# Substitutions in a nanobody against gluconokinase

The target, gluconokinase: MIIIVLGVAGSGKSTIAKALADANHCQYIDADDFHSDANKAKISEGKPLTDEDRRPWLETLHALIRHWLDTNQTTVLACSALKYRYRLALSDNDPAVKFVYLKGSYALIAKRLRERQAHFAKVDLLKSQFETLEEPTPDEAIQIDIDIETDVDSIVRDINAAI

The starting nanobody, numbered sequentially along its chain: EVQLVESGGGVVQPGRSLRLSCAASGFLYEVIVESWVRQAPGKGLEWIGDIVLPRKESYNPSLKSLVTISRDDSTNTLYLQMNSLRAEDTAIYYCAKLYRDDDEVKELWGKGTLVTVSS

The predicted pose of the binder on its target:
Amino acid sequence: MIIIVLGVAGSGKSTIAKALADANHCQYIDADDFHSDANKAKISEGKPLTDEDRRPWLETLHALIRHWLDTNQTTVLACSALKYRYRLALSDNDPAVKFVYLKGSYALIAKRLRERQAHFAKVDLLKSQFETLEEPTPDEAIQIDIDIETDVDSIVRDINAAI
Amino acid sequence: EVQLVESGGGVVQPGRSLRLSCAASGFLYEVIVESWVRQAPGKGLEWIGDIVLPRKESYNPSLKSLVTISRDDSTNTLYLQMNSLRAEDTAIYYCAKLYRDDDEVKELWGKGTLVTVSS
Repeated sequence: MIIIVLGVAGSGKSTIAKALADANHCQYIDADDFHSDANKAKISEGKPLTDEDRRPWLETLHALIRHWLDTNQTTVLACSALKYRYRLALSDNDPAVKFVYLKGSYALIAKRLRERQAHFAKVDLLKSQFETLEEPTPDEAIQIDIDIETDVDSIVRDINAAI
Repeated sequence: EVQLVESGGGVVQPGRSLRLSCAASGFLYEVIVESWVRQAPGKGLEWIGDIVLPRKESYNPSLKSLVTISRDDSTNTLYLQMNSLRAEDTAIYYCAKLYRDDDEVKELWGKGTLVTVSS
């Protein structure tokens, strides 16, 4: 089983994904580790990636997901996956791939970023991500409202009950 | 046409250690996963472990304490170190690589090397 934790920057994807992986005694993977150096440079500068920039990255992630399924390696993947076509490219509609959506308001997430002394470019990236976001429906993803629930252990318990 | 060649197999006594090597006959661009897999007599394929670039190692939980996967980037050689070998470790050992070729992800397998653990 592959569990993909998605949301905008600052939604807590890495924190929740790591905690979920620990709770399930399985590996945690950050999808951004598989970007090209060129893409990583764009991301660090706050520049948006194009669909062509993402294509080889999504193909690599899909092949990894297939590999982990074929080898019975339960994996929690932190990946923004903000558009439906990105999510489809990752899952290929395989029911063994589960999505978890960390839903948060712009106001909450912007506040979190400011409290971490986030650079001005990070705020611009957040706005761009909300503009890009095609929210998964409850049929597509387990919904976690981080405006309501902020306790990591409670979130992990709710995810595990729903997968 | 690139080929993977495993080496270092043979007959070894129980309790001993053995290191297997996997070398490519040419260059593979954009390697994603490098794996070791084995097949004992009369059994299916058993995944031993892999390296997912950039260098995340994963192991079959039942073998984790007995094996180590490593690579030498200068020779582009993948290794499998096996310790405290047992009779049940008798198998053909394969290396495999998942890699990107143009717009397609492909899988390449070696022909395997036989390890026999016998008194």

All structures here are computer models, and every effect on binding is predicted from them rather than measured.

## 1. Position 32

The substitution is I to S at position 32, in CDR1, where isoleucine rests against target T60 and L64. It is a large predicted loss for binding. The variant finds no reliable placement, suggesting that small, polar serine cannot replace the nonpolar contact. The starting design remains the running best.

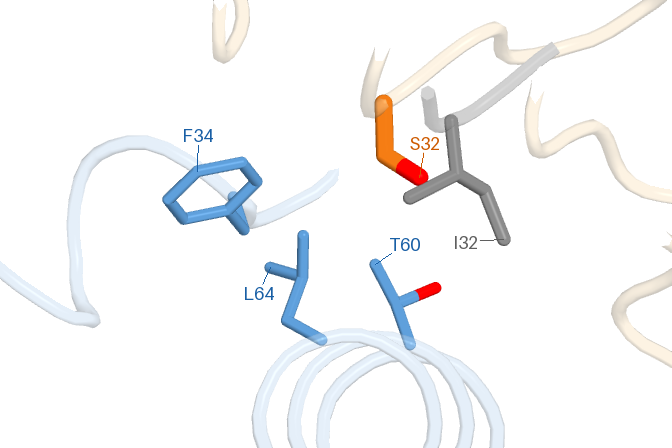
I to S at position 32 beside target F34, T60 and L64, with the old side chain gray, the new orange and target residues blue. Dashes in these pictures mark polar contacts in a single prediction; the description keeps to bonds found in a majority of the models.

## 2. Position 50

D to E at position 50 lengthens a CDR2 side chain that hydrogen-bonds to target H67 and Q73. The variant is predicted to perform worse than the running best. Glutamate keeps both bonds, but binder R100 loses its salt bridge to target E59, so the extra length may disturb the wider fit.

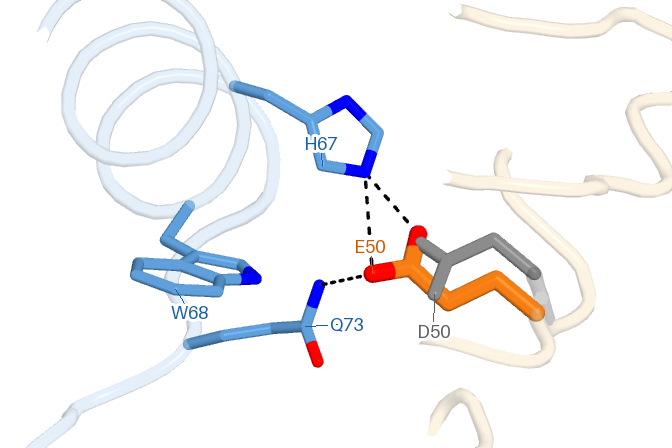
D to E at position 50, with target H67, W68 and Q73.

## 3. Positions 54 and 56

This variant combines P to I at position 54 with K to W at position 56. The proline has no stable contact, and the lysine lies against target I29. Predicted affinity is essentially unchanged, and neither substitution is kept. Isoleucine finds no partner, while tryptophan meets target D33, apparently trading one contact for another.

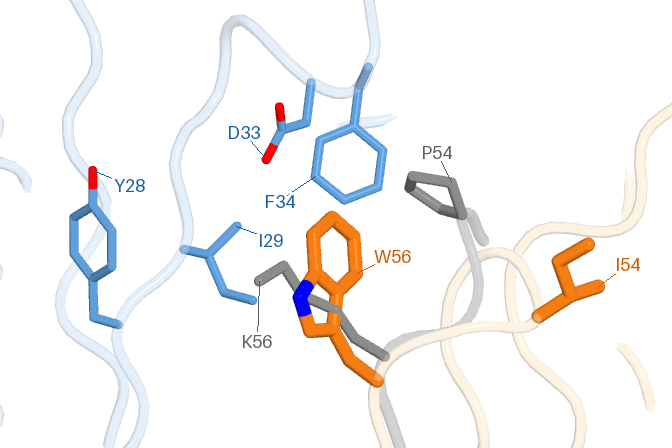
P to I at position 54 and K to W at position 56, with target Y28, I29, D33 and F34.

## 4. Positions 33 and 100

V to L at position 33 accompanies R to M at position 100, in CDR3. Valine touches target H67. Arginine lies against target P56, hydrogen-bonds to its backbone and to T60, and pairs with E59. The combination is predicted to be binding-neutral and is set aside. Methionine keeps only the P56 packing, but leucine adds target L64 and binder V105 reaches target E59, which may compensate.

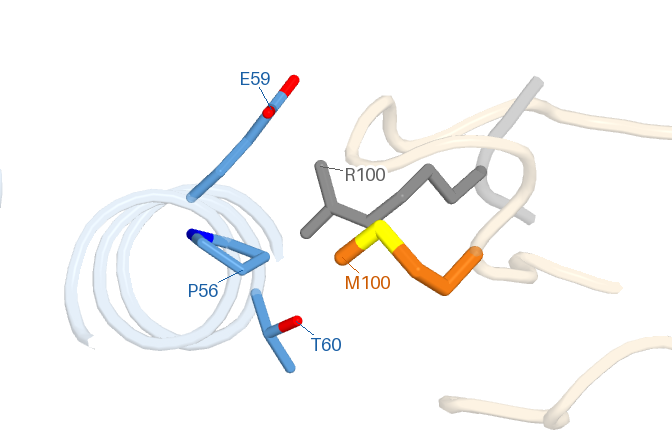
R to M at position 100, with target P56, E59 and T60.

## 5. Position 32

I to Y at position 32 replaces the isoleucine contacting target T60 and L64. The variant is predicted to perform better and becomes the running best. Tyrosine lies against target F34 and T60, while binder L98 picks up target L64. The larger ring probably suits this patch by reaching an aromatic partner.

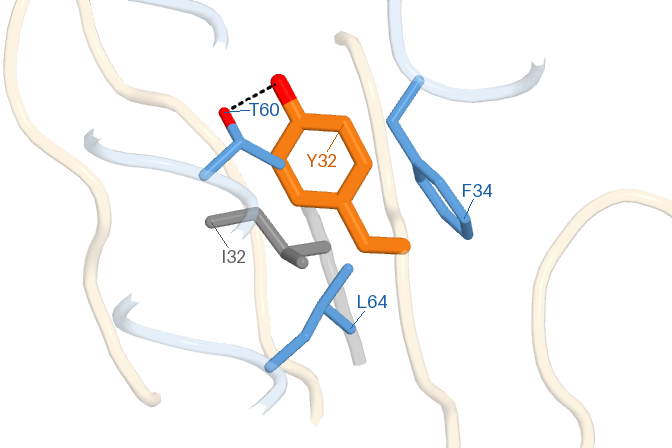
I to Y at position 32, with target F34, T60 and L64.

## 6. Position 100

R to N at position 100 shortens the side chain bonded to target T60 and the P56 backbone. The binder shows a large loss of predicted affinity. Asparagine makes no lasting contact, and binder L98 leaves target A63 and L64. Although it can hydrogen-bond, asparagine seems too short to reach.

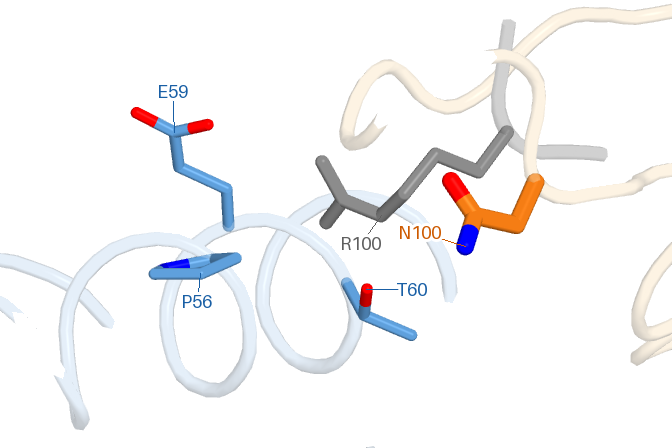
R to N at position 100, with target P56, E59 and T60.

## 7. Positions 56 and 103

K to L at position 56 comes with D to E at position 103. Lysine touches target Q27 and bonds to the Y28 backbone, while aspartate grazes target E59. The pair is computed to be binding-neutral and is not kept. Leucine retains Q27 and glutamate still grazes E59, suggesting that the backbone bond is dispensable.

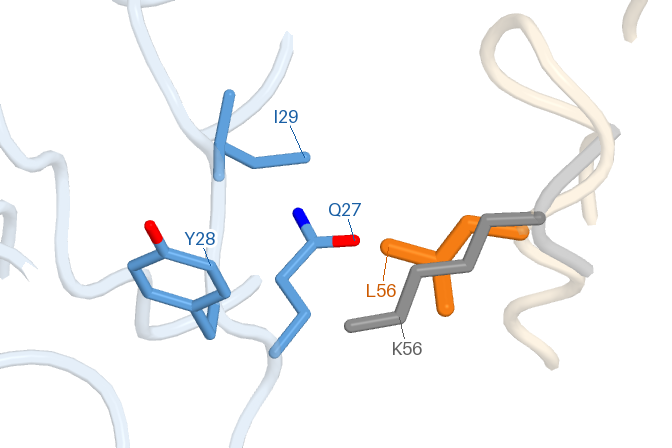
K to L at position 56, with target Q27, Y28 and I29.

## 8. Positions 50 and 103

Here D to L at position 50 joins D to N at position 103. The first aspartate bonds to target H67 and Q73, and the second brushes target E59. The variant is predicted to perform worse than the running best. The binder shifts, with leucine against target W68 and asparagine still brushing E59. Losing the hydrogen bonds is the likelier cause, though neither substitution is tested alone.

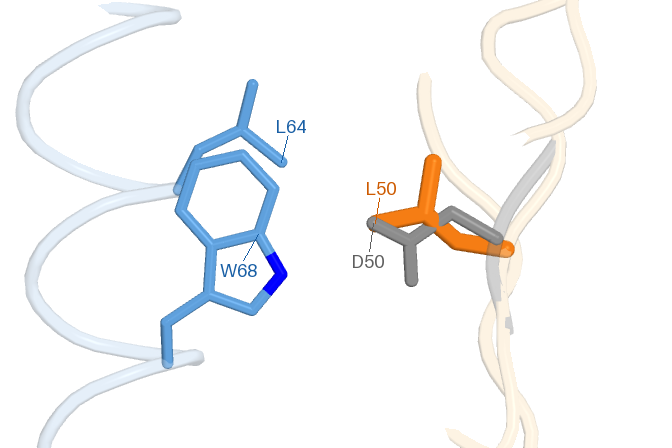
D to L at position 50, with target L64 and W68 and the old binder overlaid on the new pose.

## 9. Positions 33 and 100

V to L at position 33 and R to M at position 100 return, now alongside binder Y32. Valine contacts target H67, and arginine engages target P56 and T60. Predicted affinity falls sharply. Leucine touches only H67 and methionine only P56. Unlike in variant 4, leucine gains no contact with target L64, so perhaps nothing offsets the lost hydrogen bonds. The same substitutions can fare differently in a new background.

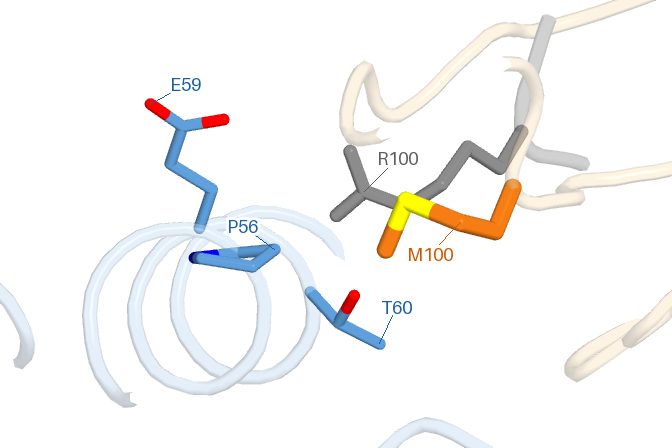
R to M at position 100, with target P56, E59 and T60.

## 10. Positions 53 and 54

L to V at position 53 is paired with P to K at position 54. Leucine skims target F34, and proline has no regular partner. The pair is a predicted loss for binding. Valine settles against F34, but the new lysine sits near target K40, and repulsion between these positive charges may outweigh the packing.

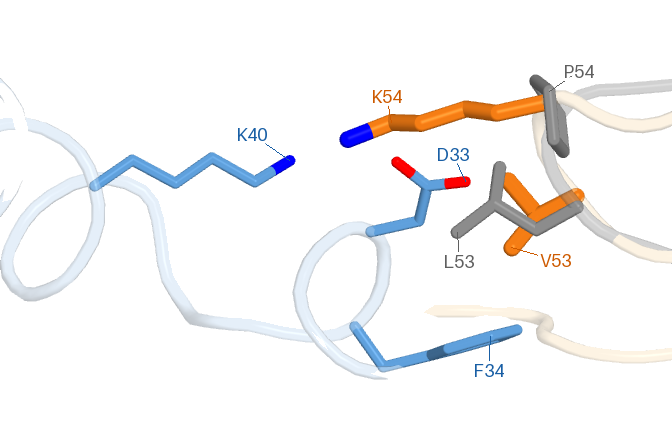
L to V at position 53 and P to K at position 54, with target D33, F34 and K40.

## 11. Position 33

V to E at position 33 puts an acid where valine meets target H67. The variant is predicted to perform far worse than the running best. No dependable pose emerges, plausibly because burying a charge near target L64 costs it favorable contact with water.

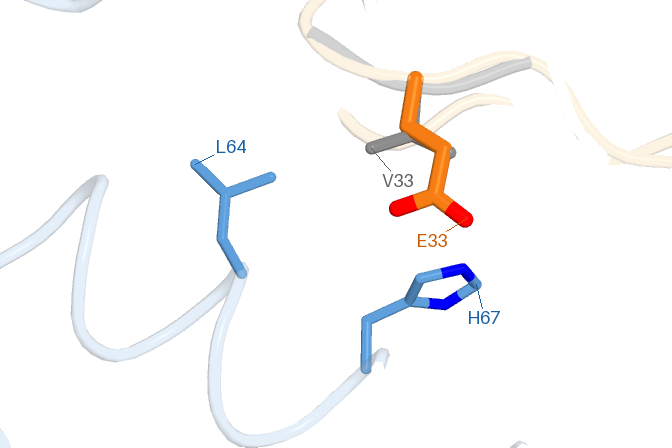
V to E at position 33, overlaid on the earlier design's pose, with target L64 and H67.

## 12. Positions 54 and 58

This variant carries P to G at position 54 and S to N at position 58. Proline lacks a stable contact, while serine hydrogen-bonds to target Q73. The binder shows a gain in predicted affinity and becomes the running best. Asparagine bonds to target Q27 instead, and glycine remains unengaged. The amide's longer reach, a more flexible loop, or both could be responsible.

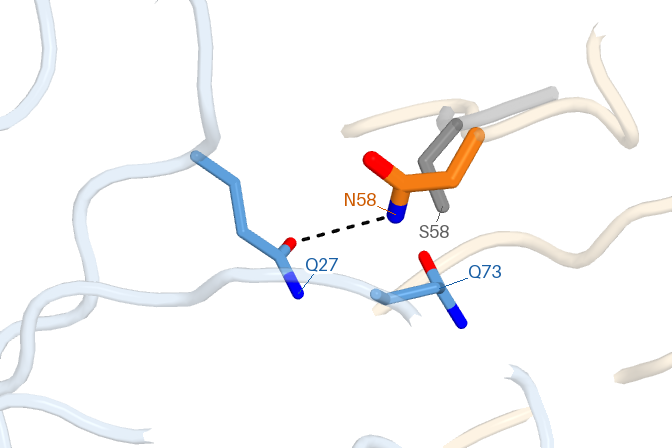
S to N at position 58, with target Q27 and Q73.

## 13. Position 33

V to L at position 33, now alone, enlarges the side chain against target H67. It is a predicted loss for binding. Leucine adds target L64, while binder K56 leaves target Q27. The extra bulk may nudge the binder out of place, but the contacts give no clear explanation.

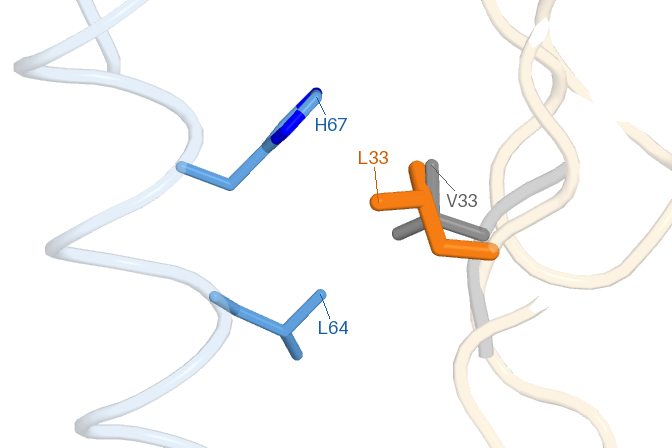
V to L at position 33, with target L64 and H67.

## 14. Positions 56 and 100

K to S at position 56 accompanies R to F at position 100. Lysine touches target Q27, and arginine bonds to target P56 and T60. The variant is expected to perform far worse than the running best. Serine loses contact, while phenylalanine rests on target S36 and P56. The ring cannot replace arginine's hydrogen bonds, a likely cause, although serine may contribute.

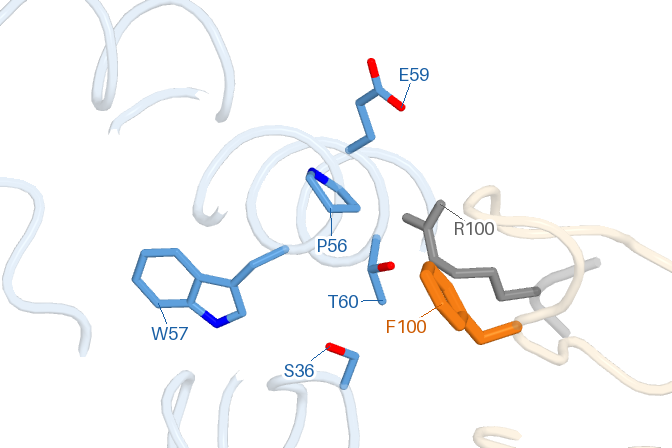
R to F at position 100, with target S36, P56, W57, E59 and T60.

## 15. Positions 52 and 100

V to M at position 52 comes with R to Y at position 100. Valine lightly contacts target Q27, I29, F34 and W68, while arginine holds target P56 and T60. The binder shows a large loss of computed affinity. With no convincing pose, possible crowding by methionine cannot be separated from the removal of arginine.

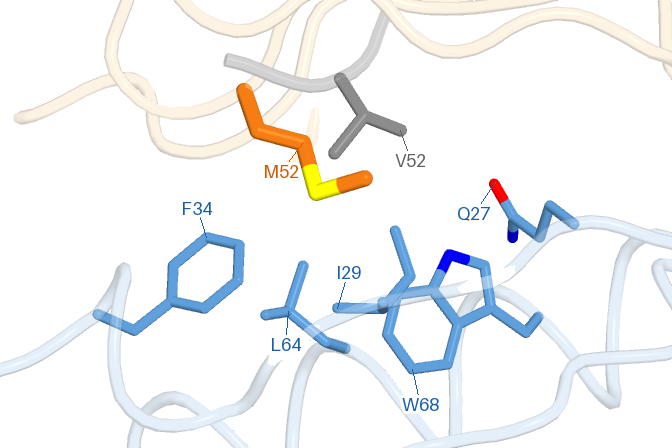
V to M at position 52, with target Q27, I29, F34, L64 and W68.

## 16. Position 32

Y to V at position 32 replaces a ring that contacts target F34 and T60 and now also hydrogen-bonds to T60. It is a large predicted loss for binding. Valine touches target F34, T60 and L64 but lacks the bond. Tyrosine's broad surface and hydroxyl probably matter more than having an extra neighbor.

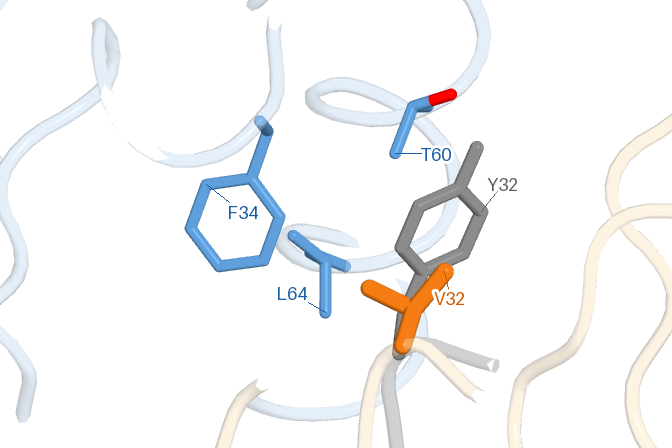
Y to V at position 32, with target F34, T60 and L64.

## 17. Position 105

V to T at position 105 introduces a hydroxyl where valine sits against target T60 and A63. The variant is predicted to perform worse than the running best. Threonine keeps A63 and hydrogen-bonds to target E59 and T60, but binder L98 loses A63. The new bonds may not repay the cost of stripping water from polar groups.

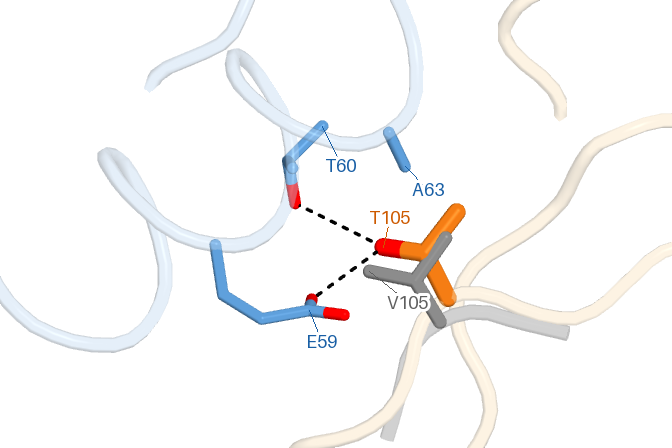
V to T at position 105, with target E59, T60 and A63.

## 18. Position 107

E to K at position 107 reverses the charge of a residue with no consistent target contact. Predicted affinity is about the same, and the running best stands. Lysine only brushes target H67, so this position is probably peripheral.

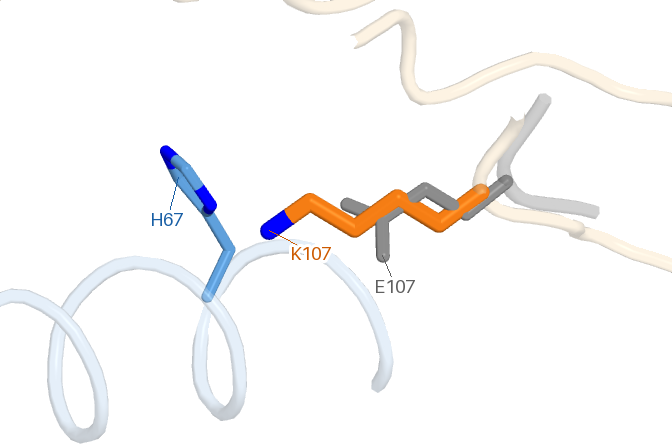
E to K at position 107, with target H67.

## What this target wants from a binder

The overall best design carries I to Y at position 32, P to G at position 54 and S to N at position 58. It is predicted to bind far better than the start, with a confidently modelled interface.

Its sequence: EVQLVESGGGVVQPGRSLRLSCAASGFLYEVYVESWVRQAPGKGLEWIGDIVLGRKENYNPSLKSLVTISRDDSTNTLYLQMNSLRAEDTAIYYCAKLYRDDDEVKELWGKGTLVTVSS

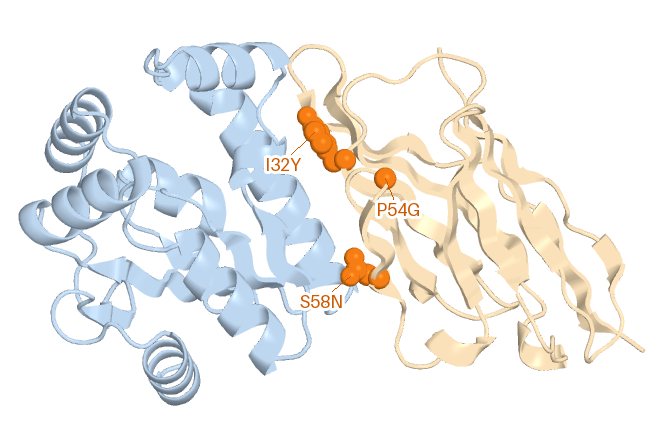
The final complex, with the target pale blue, the binder pale orange and side chains that differ from the start as orange spheres.

The predictions favor tyrosine at binder position 32, against target F34 and T60, and compact, nonpolar valines at positions 33 and 105, against the target helix bearing T60, A63 and H67. Binder W47 and L98 add packing and binder R55 pairs with target D33, though none of these is varied.

Among polar contacts, the models favor aspartate at position 50 for target H67 and Q73, and arginine at position 100 for target T60 and the P56 backbone. Binder G54 and N58 are favored as a pair, while positions 56, 103 and 107 appear more tolerant.

The predictions argue against small residues at position 32, charge or extra bulk at 33, a longer acid at 50, a hydroxyl at 105 and, tentatively, positive charge near target K40. Once binder Y32 is present, every variant that replaces R100 is predicted to bind far worse.